Researcher: The target is a polymerase nucleotidyl transferase domain-containing protein from Thermosediminibacteraceae: MVKAKNEIMEIISDYTGKLRKYIKINRVILFGSYAKGDALKESDVDLAIVSEDFGKMSFFERLELLYKCWNYDVGADLLGYTPEEFEELANKISFVAEILKTGIDVTSNNEKEGA

The starting design is an 80-residue minibinder: NDEDIEFIKRKIREAVEYIRENKFSYEELEEKAEKIFEDLEELAKKRGFPDIDKDVLQELMQYGFNSLMRDFVKRELKKQ

Computed backbone of the complex, before any changes:
């Protein structure tokens, strides 16, 4: 069964809490099928993580950290950017340009479920 | 342009498949991944791909390596 949207948001909240032990998080953007509302049983959660701390990490080091913290029943496609990279890529032929068209910013804003 | 991006995506997919087929150790994996990044950066410069700079290539590498890293981390977590 596909996970409900609030279950995905709880997973994202828990995940970003784990990540914050290692990096400062500037933005978290949900994209792909869960953001569009057409996710299937086997759909991955697509997240872009924006952190100034990625500036001292290679692409491989970013993926290491991002996947180290992901231990949930649903799979994930994870991308890490610095704020500068994210801003610059928005104006190029890039995944960021597509993410900004359909993505949902979920950076701990006003979406709350009871705790 | 889109054609140049798709060419690089294909090269990354080929490189990831090579890594899977050869069952490199974790230490070897990082070294191979960084070498692939360097080689593709040089290829893009040599071919004159105007839309593929270092930032674009870095995100393409992250996307292309997603499944490999997901699988690797899953296996390492289960070995405890």

How does it sit?

Modeller: Every structure and effect on binding here is a computational prediction, not a measurement. The binder's second helix lies against target Phe59 and Phe60. Its third runs from target Tyr81, Leu89 and Phe95 to Tyr67 and Asp77. Each design adds binder substitutions to the template, meaning the best design so far.

Researcher: What do Phe37→Val and Met61→Ile do?

Modeller: They are predicted to weaken binding. Both positions still touch target Phe59, but the shorter, branched side chains may cover its ring less well. Binder Gln58 also loses its hydrogen bond to target Glu85.

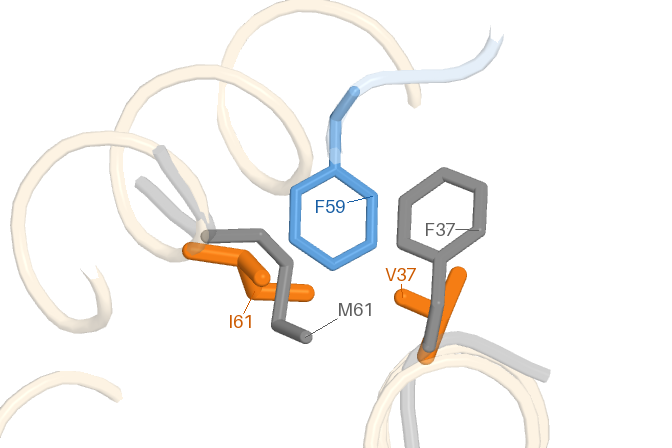
Phe37→Val and Met61→Ile beside target Phe59, with old side chains gray, new ones orange and target residues blue. These views use one predicted model apiece and draw its polar contacts as dashes; a bond that most other predictions lack is treated as absent in the text.

Researcher: And Asp53→Glu with Phe65→His?

Modeller: Predicted affinity falls sharply. In the template, Asp53 forms a salt bridge with target Lys92, and Phe65 rests against target Phe59. This design cannot be placed reliably, so its contacts offer no explanation.

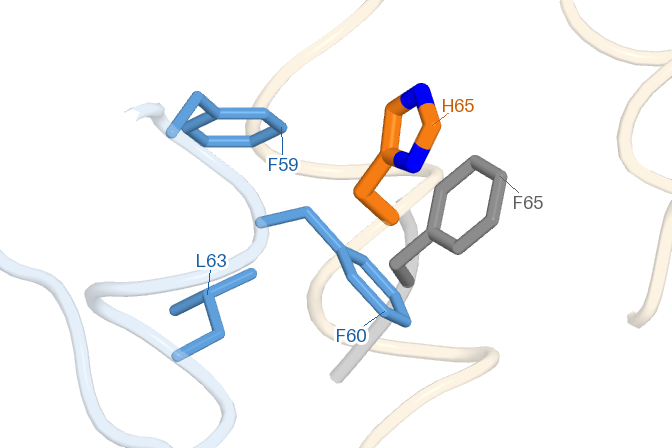
Phe65→His with target Phe59, Phe60 and Leu63.

Researcher: What about Glu30→Arg and Ala33→Arg?

Modeller: The pair is expected to reduce affinity greatly. Position 30 sheds its repulsion with target Glu61 and Glu64, but position 33 loses target Phe59, and binder Glu34 loses its hydrogen bond to target Ser58. Arginine may be too bulky to replace that alanine.

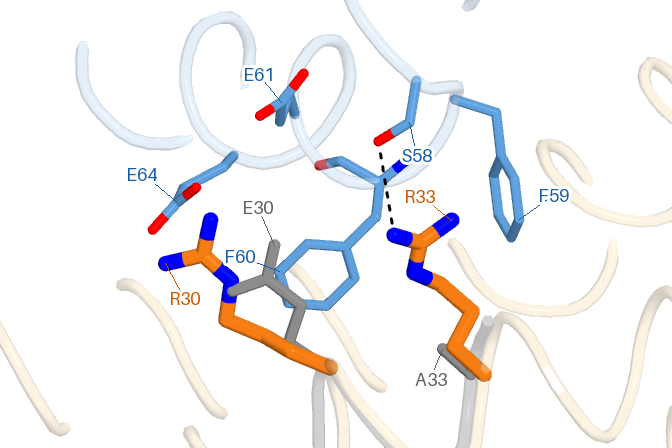
Ala33→Arg and Glu30→Arg near target Phe59, Phe60, Glu61 and Glu64.

Researcher: How do Gln58→His and Gln62→Thr fare?

Modeller: They are predicted to be deleterious. His58 trades a hydrogen bond to target Glu85 for one to the backbone of target Phe59. Thr62, probably too short, loses glutamine's contact with that phenylalanine and its hydrogen bond to the backbone of target Gly80.

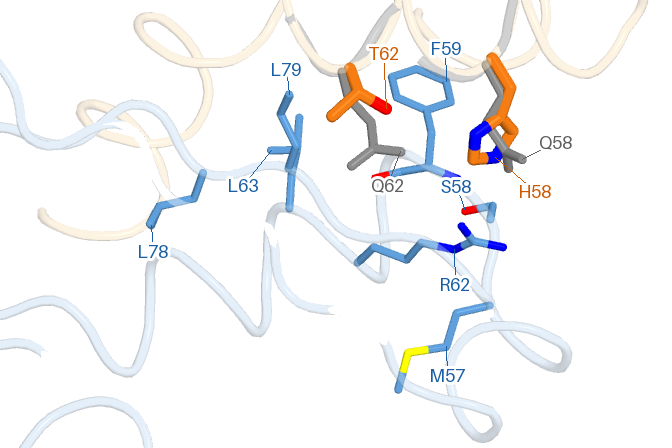
Gln62→Thr and Gln58→His with target Phe59, Arg62, Leu63 and Leu79.

Researcher: And Met61→Leu with Gln62→Arg?

Modeller: These are expected to hurt badly. No dependable binding arrangement emerges, so the new contacts are unknown. Arginine might not fit glutamine's place among target Phe59, Leu63, Leu79 and Gly80, but the leucine could also contribute.

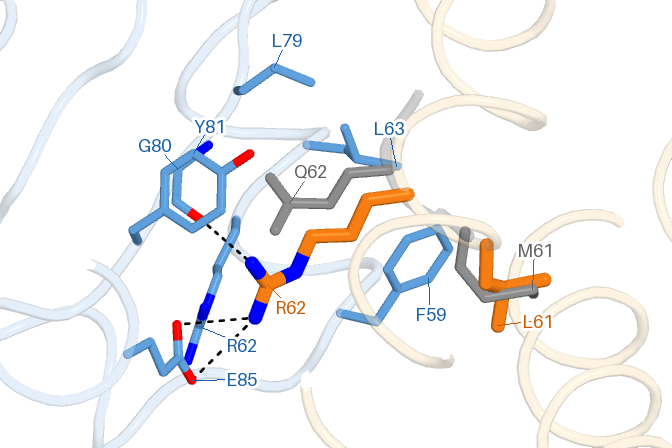
Gln62→Arg and Met61→Leu among target Phe59, Leu63, Leu79 and Gly80.

Researcher: What happens with Tyr26→Ala and Glu34→Pro?

Modeller: Predicted affinity falls steeply. Tyr26 lies against target Phe60 and hydrogen-bonds to target Glu64, whereas alanine only grazes the phenylalanine. Pro34 gives up the bond to target Ser58 and may distort the second helix.

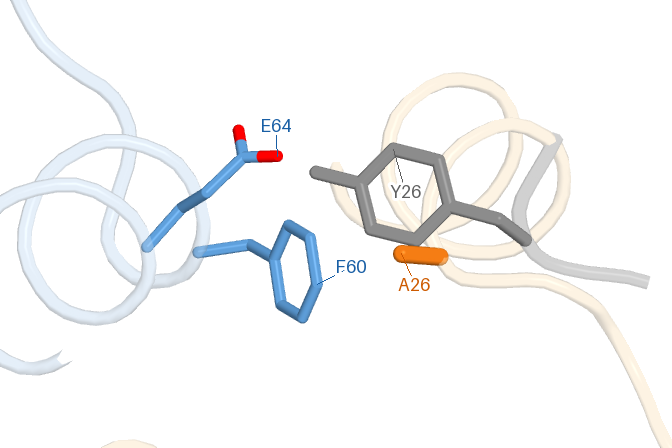
Tyr26→Ala beside target Phe60 and Glu64.

Researcher: What about Glu30→Arg with Gln58→Asn?

Modeller: This design is predicted to strengthen binding and becomes the template. Arg30 stays against target Phe60 and replaces repulsion between acids with a salt bridge to target Glu64. Asn58 keeps touching target Phe59 but loses the bond to Glu85. The charge reversal plausibly helps, though it is not isolated, and Arg33 now looks the likelier cause of the earlier double-arginine loss.

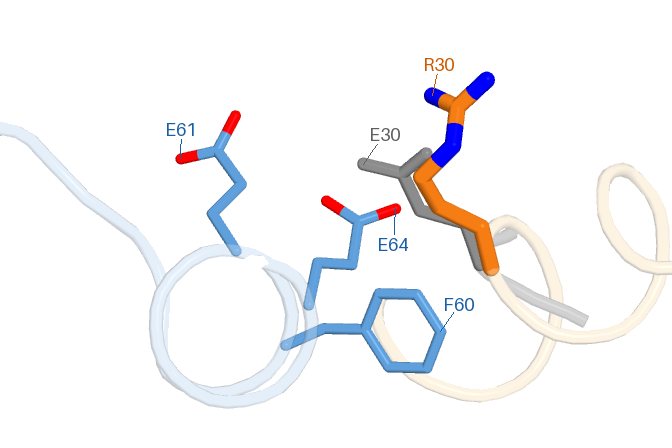
Glu30→Arg with target Phe60, Glu61 and Glu64.

Researcher: And Asn66→Lys with Leu77→Lys?

Modeller: Predicted affinity rises, and both substitutions join the template. Lys66 exchanges hydrogen bonds to target Tyr67 and the Leu78 backbone for a salt bridge to target Asp77. Lys77 brushes target Tyr67, Lys68, Trp70 and Asn71, where leucine has no lasting contact. Either lysine may account for the gain, which comes despite target Glu64 losing its hydrogen bond to binder Tyr26 and its salt bridge to Arg30.

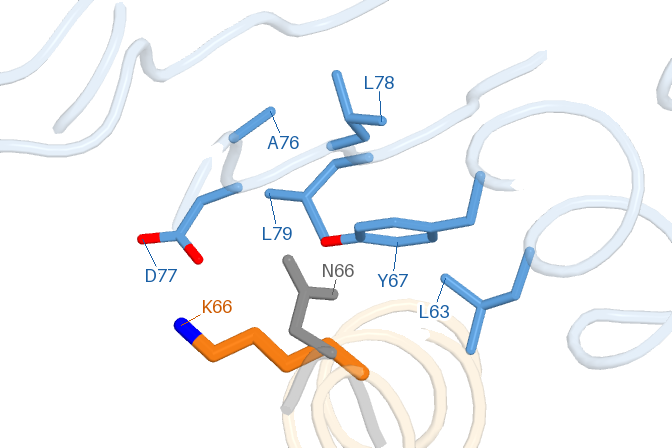
Asn66→Lys near target Tyr67, Asp77 and Leu78.

Researcher: What do Glu59→Asp and Tyr63→Ala do?

Modeller: They are predicted to weaken binding greatly. Asp59 keeps the hydrogen bonds to target Tyr81 and the Phe95 backbone but no longer reaches Ser94. Ala63 still touches target Phe95. Smaller side chains may pack more loosely, though the contacts hardly explain so large a loss.

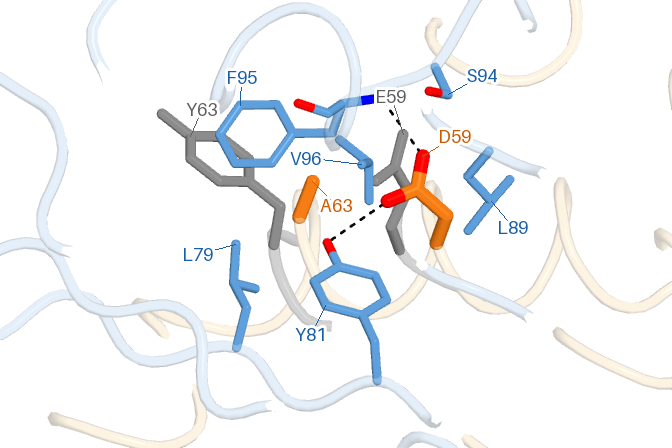
Glu59→Asp and Tyr63→Ala with target Tyr81, Ser94 and Phe95.

Researcher: How about Ile5→Leu and Leu60→Ile?

Modeller: The pair is predicted to be neutral, so the template stays. Position 5 loses its contact with target Ile93, and position 60 now only skims target Phe95, suggesting some tolerance at both sites.

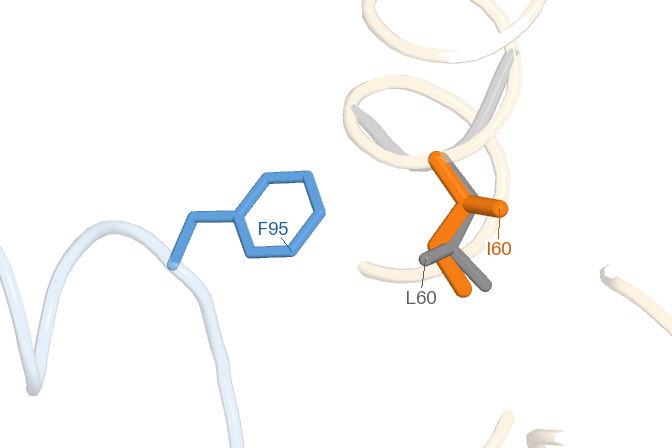
Leu60→Ile beside target Phe95.

Researcher: And Glu59→Met with Lys77→Thr?

Modeller: A large fall in affinity is predicted. Met59 still lies against target Tyr81 and Leu89 but lacks glutamate's hydrogen bonds, while Thr77 loses lysine's light contacts. The site around binder position 59 may need a polar tip as well as packing.

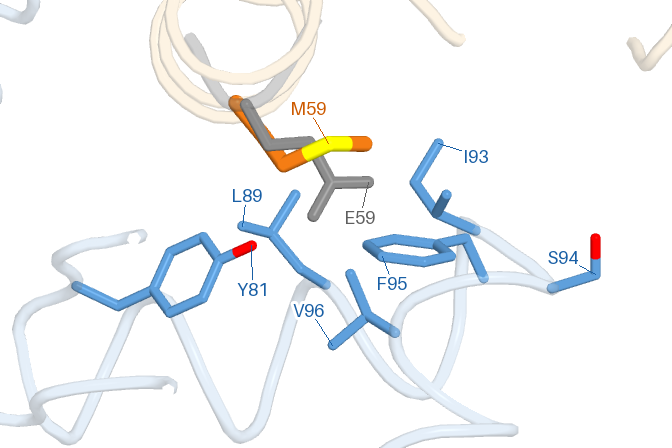
Glu59→Met among target Tyr81, Leu89, Ile93 and Phe95.

Researcher: What of Glu59→Trp and Val73→Tyr?

Modeller: They are predicted to be strongly deleterious. Trp59 hydrogen-bonds to target Tyr81 and reaches Ile93 and Val96, but loses target Ser94 and the bond to the Phe95 backbone. Tyr73, like valine, touches target Tyr67 and Lys68. Every replacement of binder Glu59 loses the Ser94 contact, so its exact fit probably matters, although each comes with another substitution.

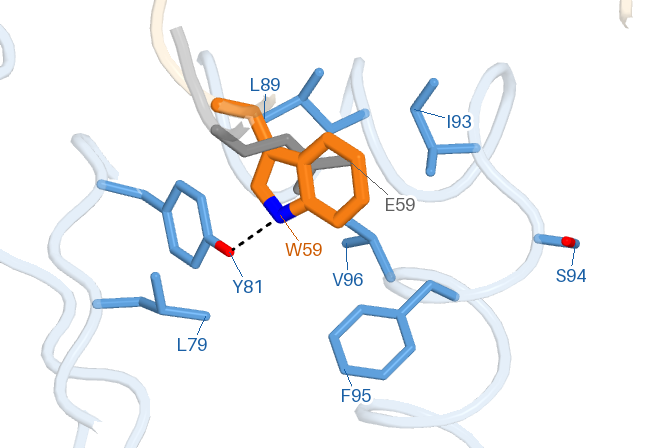
Glu59→Trp with target Tyr81, Ser94, Phe95 and Val96.

Researcher: How do Glu34→Ala and Lys66→Leu fare?

Modeller: They are expected to reduce affinity. Ala34 loses the hydrogen bond to target Ser58. Leu66 adds contact with target Leu79 but cannot pair with the charge of target Asp77. Either missing polar interaction could be responsible.

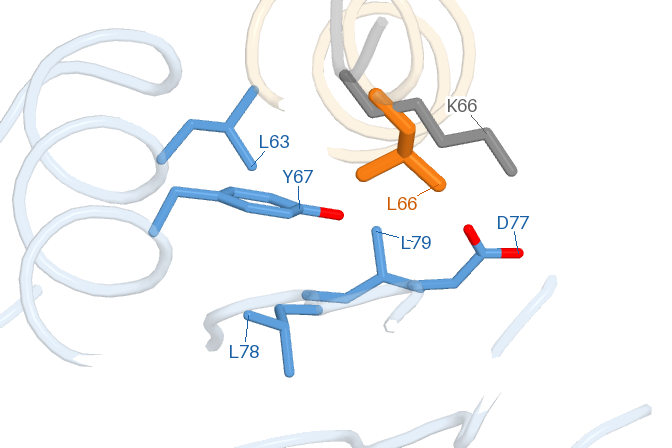
Lys66→Leu near target Tyr67, Asp77 and Leu79.

Researcher: And Leu60→Phe with Lys77→Val?

Modeller: This combination is expected to hurt. Binder Phe60 meets target Phe95 as leucine does, while Val77 loses the faint contacts around target Trp70 and Asn71. Extra bulk at one site or shorter reach at the other may be the cost.

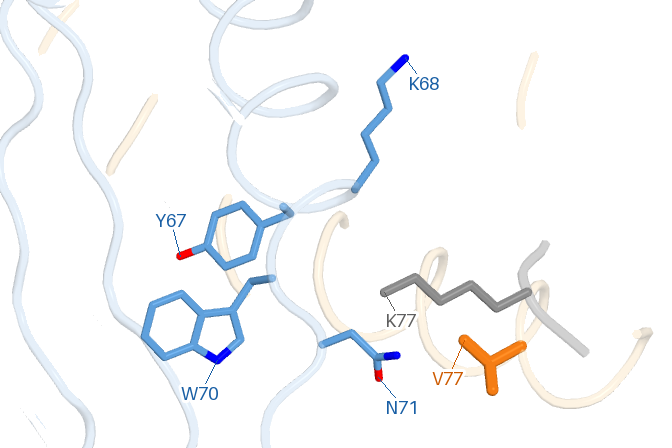
Lys77→Val with target Tyr67, Lys68, Trp70 and Asn71.

Researcher: What about Leu29→Phe and Glu34→Asp?

Modeller: Predicted affinity is about unchanged, and the template is kept. Phe29 preserves the contact with target Phe60. Asp34 only brushes target Ser58 and Phe60, so glutamate's hydrogen bond to that serine may be dispensable, or offset as binder Tyr26 and Arg30 regain their bonds to target Glu64.

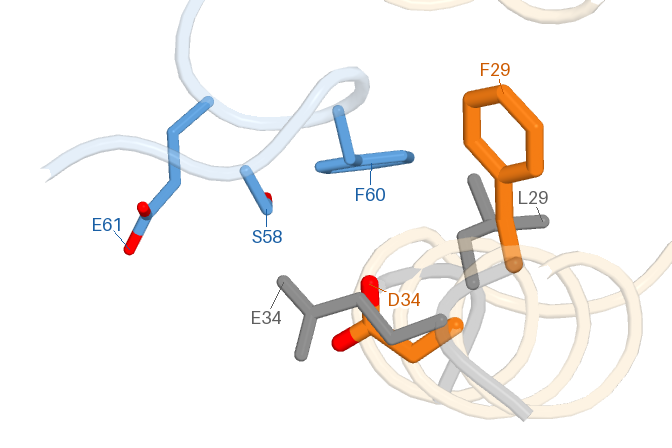
Glu34→Asp and Leu29→Phe beside target Ser58, Phe60 and Glu61.

Researcher: And Phe65→Leu with Lys77→Arg?

Modeller: They are predicted to weaken binding. Arg77 turns light contacts into hydrogen bonds with target Asn71 and the backbones of Lys68 and Trp70. Leu65 keeps target Phe59 but loses Phe60, and the missing aromatic packing may outweigh those new bonds.

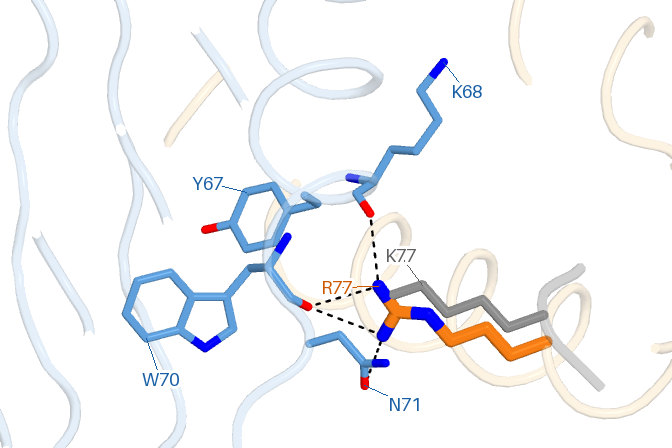
Lys77→Arg near target Lys68, Trp70 and Asn71.

Researcher: Which design is best overall?

Modeller: The template carrying Glu30→Arg, Gln58→Asn, Asn66→Lys and Leu77→Lys, which together are expected to enhance affinity over the start: NDEDIEFIKRKIREAVEYIRENKFSYEELREKAEKIFEDLEELAKKRGFPDIDKDVLNELMQYGFKSLMRDFVKREKKKQ

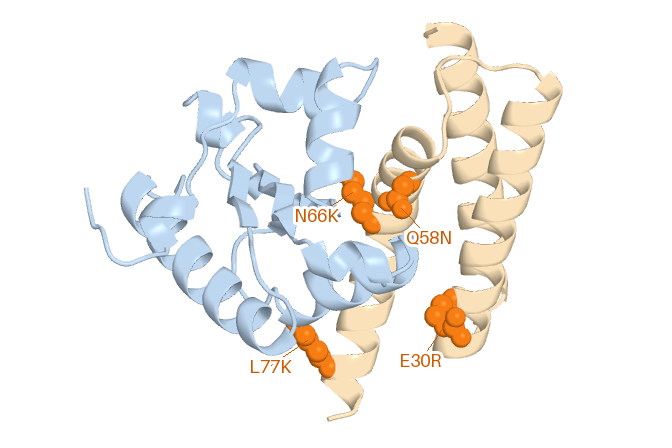
The whole final complex, with the target pale blue, the binder pale orange and side chains that differ from the start as orange spheres.

Researcher: What does this target want from a binder?

Modeller: Substitutions come in pairs, so individual roles are inferred. The predictions favor large hydrophobic or aromatic side chains over target Phe59 and Phe60, supplied by binder Tyr26, Phe37, Met61 and Phe65, with a small Ala33 among them. They favor polar side chains long enough to fit along the target backbone: binder Glu59 at target Ser94 and Phe95, and binder Gln62 at target Gly80.

They also favor positive charge facing the target's acids, with binder Arg30 near target Glu61 and Glu64, and binder Lys66 joining the unvaried Arg70 at target Asp77. Binder Lys77 may help at the edge, and positions 5 and 29 appear tolerant.

The predictions argue against shrinking the hydrophobic cover, replacing binder Glu59 or Gln62, crowding position 33 or putting proline in the second helix. New hydrogen bonds at the rim are not expected to repay lost packing on the target's phenylalanines.